Substitutions in a minibinder against a LytTR family regulator

The target is a LytTR family transcriptional regulator from Emticicia, possibly a single domain of it: MTTPLPNPVIFLNKRTMVYANEITLVEADVNYIKIHFEEKAPLMIAVTLKKIESLFEEHGFLRIHKKFLINLSYANSALLKNETINFPGNVSIKVSRRKRSTLRKNLKKQK

The starting binder has 73 residues: MLTFEERERFAREVLAEFGIEAEIEEDGPGGHLFLIRLPNGEQMLIDVEDLSEAETREHVRHFARIVLRERAQ

The binder's third strand pairs with the target's backbone at P42 and M44. Binder loops and strands surround the target's R15, while the binder's second helix lies across the target's D29, Y32, K34 and M44. Nothing here is measured in a lab: structures and outcomes are all computed. Each candidate is compared with the baseline, the best design up to that point.

The first candidate carries D47→G, and in simulations of the complex it binds less favorably than the baseline. The aspartate on the binder's third strand forms a salt bridge with the target's R15, which glycine cannot do. The binder shifts and its backbone hydrogen bonds rearrange, with G47 now pairing with the target's M44. The aspartate may help hold the strand in register.

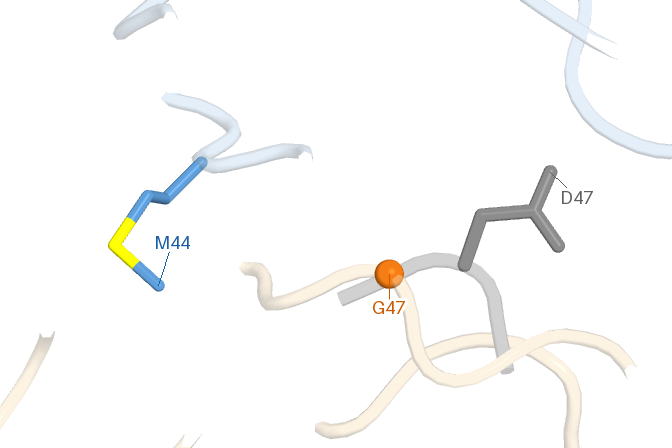
D47→G near the target's M44, with the old binder laid onto the new pose; in close-ups the old side chain is gray, the new one orange and the target's residues blue. Only one of the repeated predictions is pictured each time, with dashes for its possible hydrogen bonds; a bond that most other predictions lack is treated as absent in the text.

Together, L33→K and H62→F are predicted to reduce binding sharply. On the binder's second strand, lysine puts a positive charge beside the target's R15, where leucine sat. On the second helix, F62 meets the target's N31 instead of Y32, and the binder's H59 and M44 also lose Y32. Charge repulsion and the disturbance around the tyrosine could both contribute.

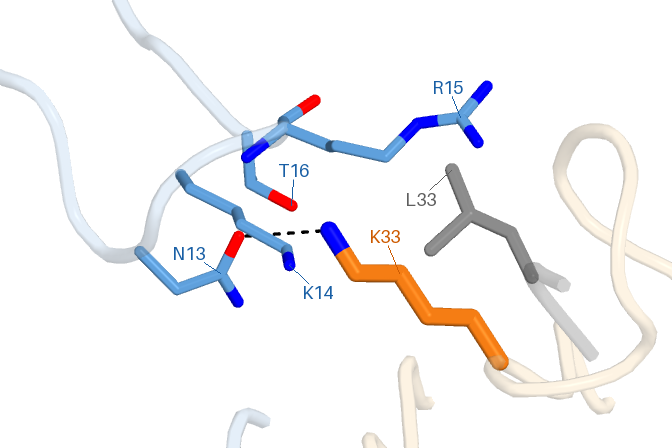
L33→K beside the target's N13, K14, R15 and T16.

The next candidate combines N40→V and E70→F, which I expect to weaken binding greatly. The binder's loop residue N40 only grazes the target's A41, whereas E70 on the second helix forms a salt bridge with the target's K34. Losing that pairing is a plausible cause, but the variant cannot be placed reliably and neither substitution is tested alone.

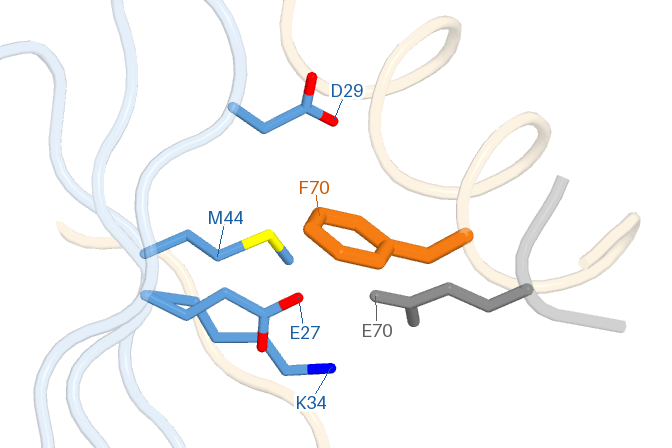
E70→F with the target's E27, D29, K34 and M44.

Against the baseline, F63→N likely loses on binding by a wide margin. No dependable complex emerges, although this phenylalanine on the binder's second helix only brushes the target's M44. So light a contact does not explain the result. Perhaps the ring supports the binder's own hydrophobic core, a job ill suited to a small polar amide.

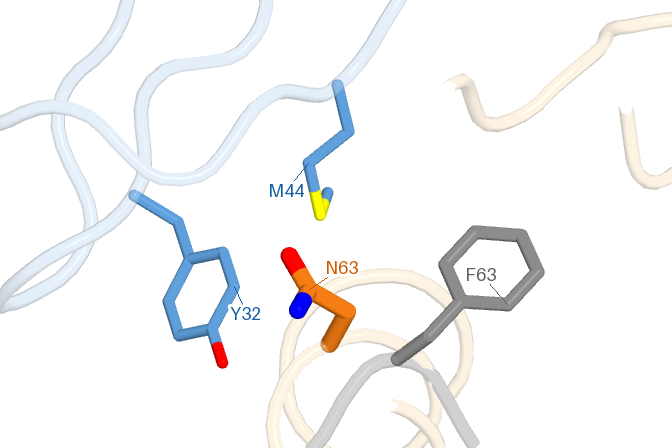
F63→N laid onto the earlier design's pose, near the target's Y32 and M44.

Variant I66→T behaves as an improved binder in the prediction and becomes the baseline. Threonine keeps isoleucine's contact with the target's M44. One helical turn away, the binder's H62 gains a hydrogen bond to the target's D29 and also reaches that methionine. The smaller side chain may let the helix settle more closely.

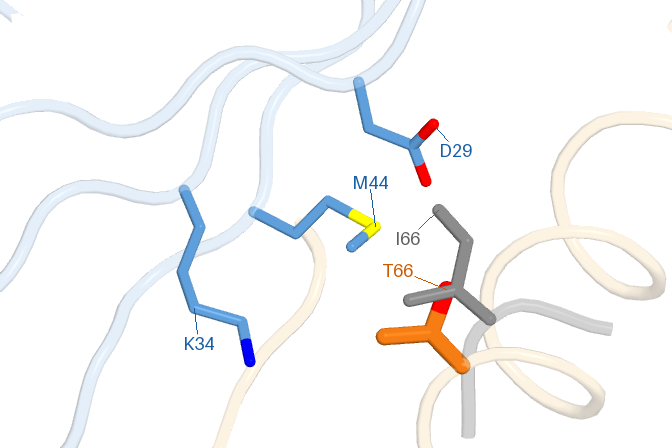
I66→T among the target's D29, K34 and M44.

Following E42→L, the target is expected to be bound better than by the baseline, so the leucine is carried forward. The glutamate on the binder's third strand began in a salt bridge with the target's K34, but in the baseline it only skims that area. Leucine nestles against the target's K34, P42 and M44, and the binder's L45 gains the target's I45, while the binder's H62 and F63 lose the methionine. This patch seems to suit a nonpolar partner, since even lysine has a long hydrocarbon stem.

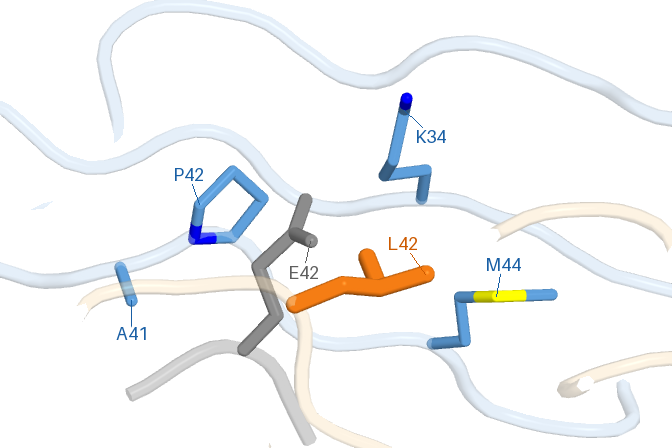
E42→L with the target's K34, A41, P42 and M44.

With H32→L and T56→L, the simulated complex forms more favorably than with the baseline, and both substitutions are kept. The binder's loop residue 32 rests against the target's R15 before and after, and position 56 on the second helix makes no lasting contact either way. The contacts do not explain the gain. Leucine might fit the arginine's stem better or stabilize the helix, but neither substitution can take the credit alone.

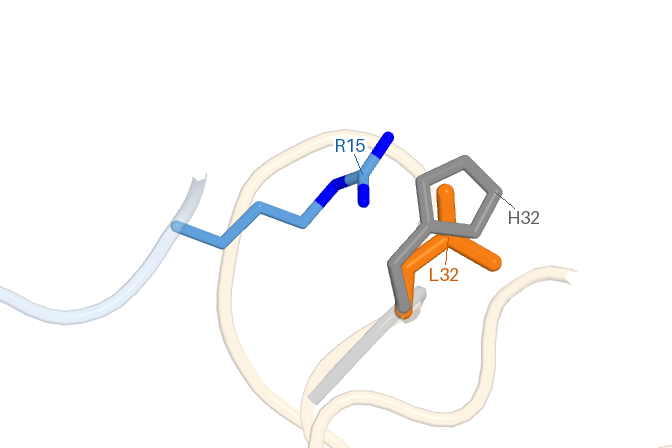
H32→L beside the target's R15.

In this binder, F63→D is predicted to reduce binding severely. As with asparagine, the light touch on the target's M44 gives way to a complex that cannot be modelled with confidence. Both results fit the idea that the binder needs hydrophobic bulk here for its own structure.

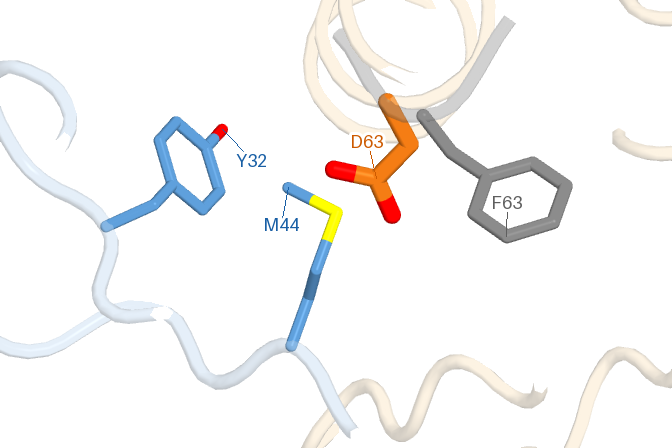
F63→D laid onto the earlier design's pose, near the target's Y32 and M44.

My guess from the modelling is that E58→M leaves binding essentially unchanged, so the baseline stands. Glutamate and methionine at this position on the binder's second helix both just graze the target's Y32, suggesting that the charge contributes little.

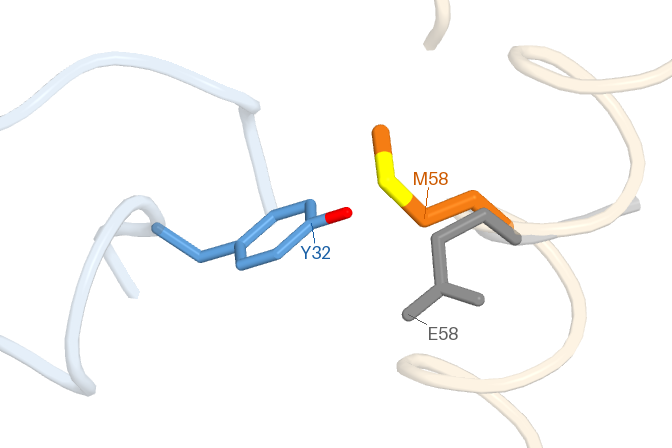
E58→M near the target's Y32.

Against the baseline, E49→D likely ties on binding and is not kept. The binder's loop glutamate forms salt bridges with the target's K14 and R15. The shorter aspartate keeps only the arginine, which suggests that reaching the lysine is optional.

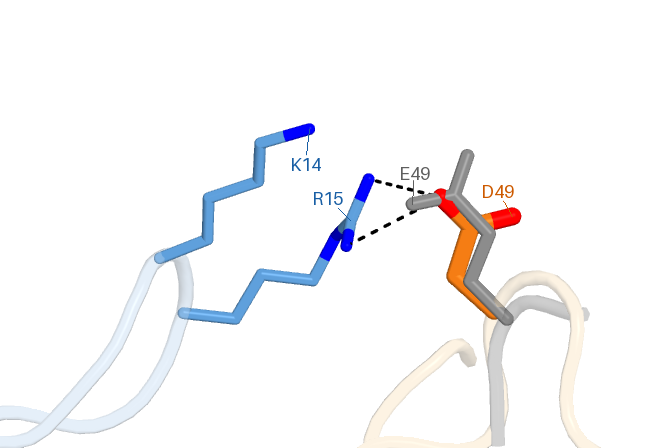
E49→D with the target's K14 and R15.

Variant E58→I behaves in the model as roughly equivalent to the baseline, which stays. The branched, nonpolar side chain comes no further into contact with the target's Y32 than glutamate does.

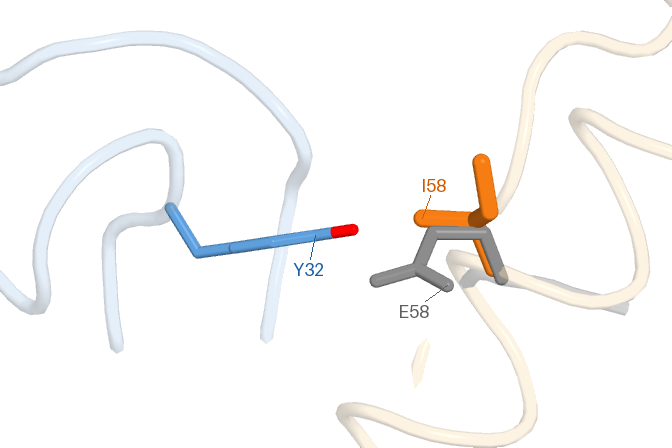
E58→I near the target's Y32.

Following D47→L and R69→H, the target is expected to be bound worse than by the baseline. Leucine lies against the target's N13, K14 and R15 but cannot form a salt bridge with the arginine. On the binder's second helix, histidine gives up R69's salt bridge with the target's D29. The binder's L42 also loses the target's K34. Either substitution could be responsible, though the result echoes the earlier removal of the binder's D47.

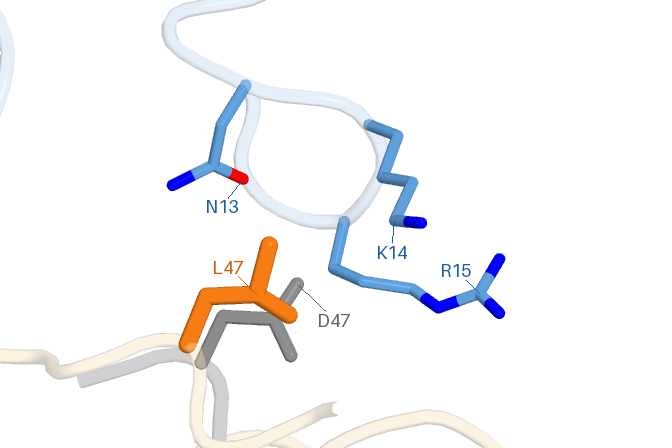
D47→L against the target's N13, K14 and R15.

In simulations, the variant with I20→V and L33→M binds about as favorably as the baseline, and neither is retained. The binder's loop position 20 has no regular contact with the target. Methionine at 33 leans on the target's R15 as leucine does, so another uncharged, nonpolar side chain appears acceptable there.

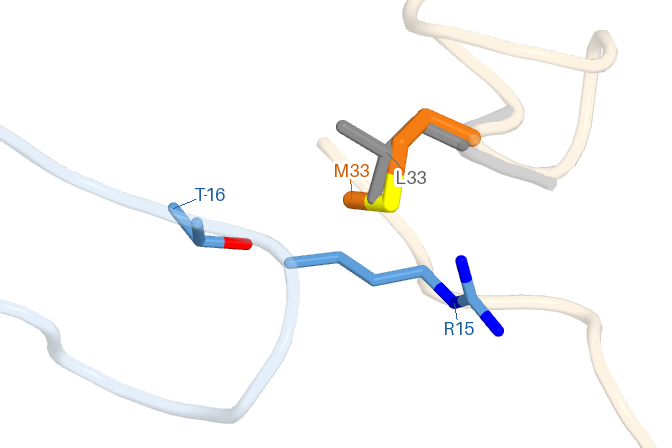
L33→M beside the target's R15 and T16.

In this binder, E58→R is not predicted to alter binding appreciably, and it is set aside. Even with the charge reversed, the side chain stays at the fringe of the target's Y32.

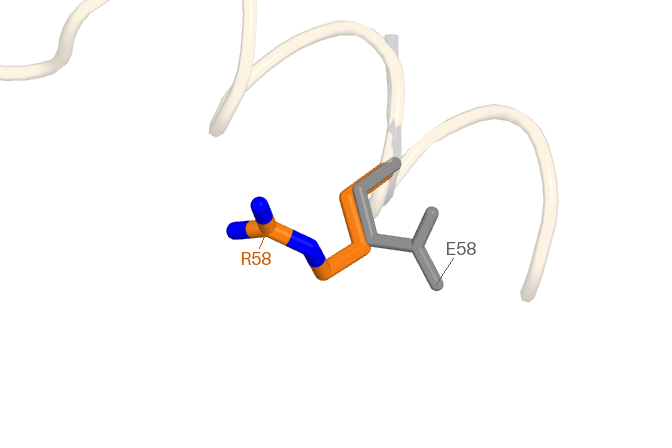
E58→R, with no target residue close enough to be drawn.

I expect R69→K to leave binding about where it is, so the baseline keeps its arginine. Lysine retains the positive charge but loses the salt bridge with the target's D29. That bridge therefore looks dispensable, which points toward D47→L as the costlier half of the earlier pair, although lysine and histidine are not interchangeable.

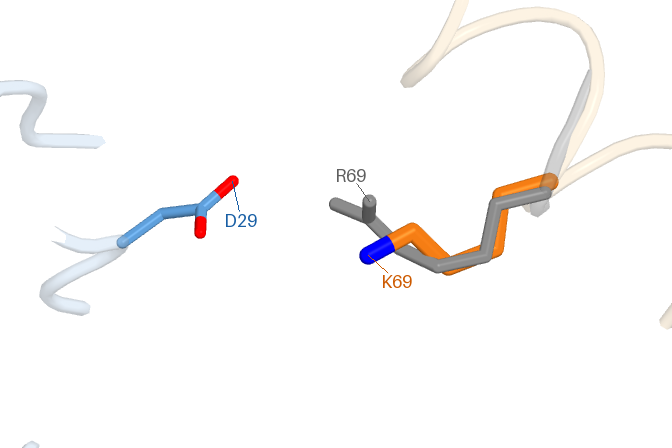
R69→K near the target's D29.

Against the baseline, Q43→R with V48→L likely ties on binding, and the pair is not adopted. Arginine on the binder's third strand preserves glutamine's hydrogen bonds to the target's A41, P42 and M44 and its contact with the target's L43. It also rests against A41, and the binder's L45 regains the target's T16. The binder's loop position 48 stays out of contact. The strand pairing uses backbone atoms, which probably explains the tolerance.

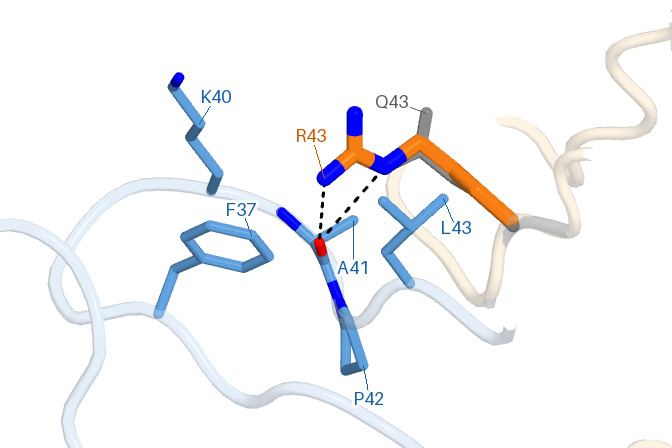
Q43→R with the target's F37, K40, A41, P42 and L43.

Variant E58→F is modelled as a binder on a par with the baseline, which is again unchanged. An aromatic ring could in principle stack with the target's Y32, but it makes only the same glancing contact as glutamate.

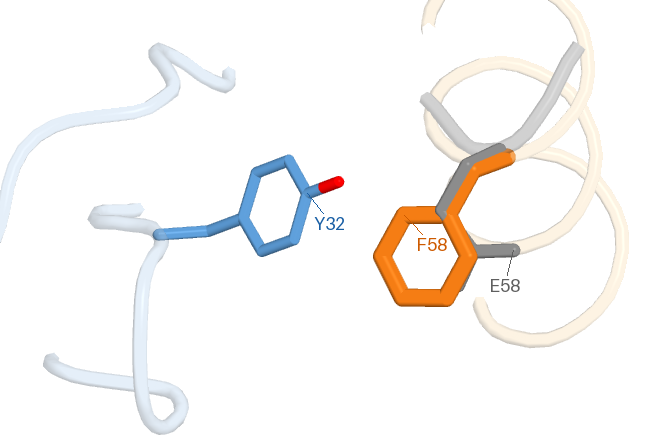
E58→F near the target's Y32.

Following F10→W and I20→V, the target is expected to be bound about as well as by the baseline, so neither is kept. These positions, in the binder's first helix and a loop, do not engage the target before or after, and both substitutions preserve hydrophobic character.

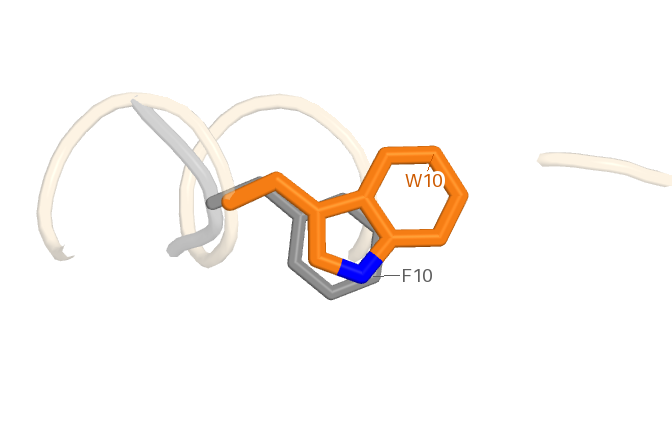
F10→W, with no target residue close enough to be drawn.

The best design carries H32→L, E42→L, T56→L and I66→T. It has a confidently modelled interface and is predicted to bind far better than the starting binder: MLTFEERERFAREVLAEFGIEAEIEEDGPGGLLFLIRLPNGLQMLIDVEDLSEAELREHVRHFARTVLRERAQ

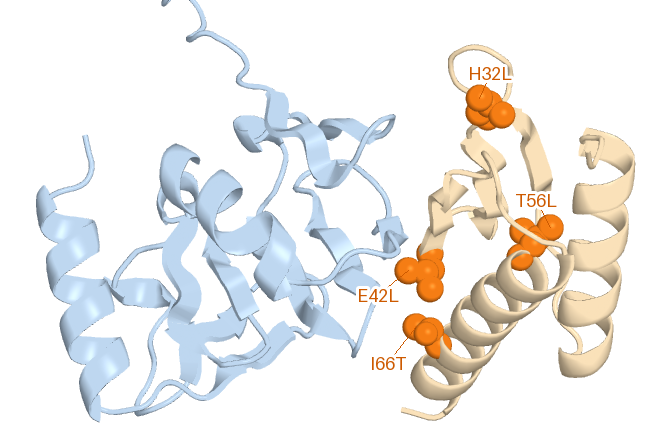
The whole final complex, with the target pale blue, the binder pale orange and side chains that differ from the start as orange spheres.

The predictions favor a binder whose residues 43 and 45 pair through their backbones with the target's P42 and M44. Around the target's M44, they favor leucine at binder position 42 and the smaller threonine at 66. The binder's M44, H59 and H62 cover the target's Y32, with H62 also hydrogen bonding to D29, and the binder's E70 pairs with the target's K34. These four are retained in the best design, though never tested singly.

At the target's R15, the predictions favor aspartate at binder position 47, accept either acid at 49, and go with nonpolar side chains at 32 and 33. Binder position 58 accepts everything tried, and 69 tolerates lysine. The changes to avoid are removing the binder's D47 and replacing its F63 with a small polar or charged residue. Lysine at 33 and phenylalanine at 62 or 70 also warrant caution, though each was tried only alongside another substitution.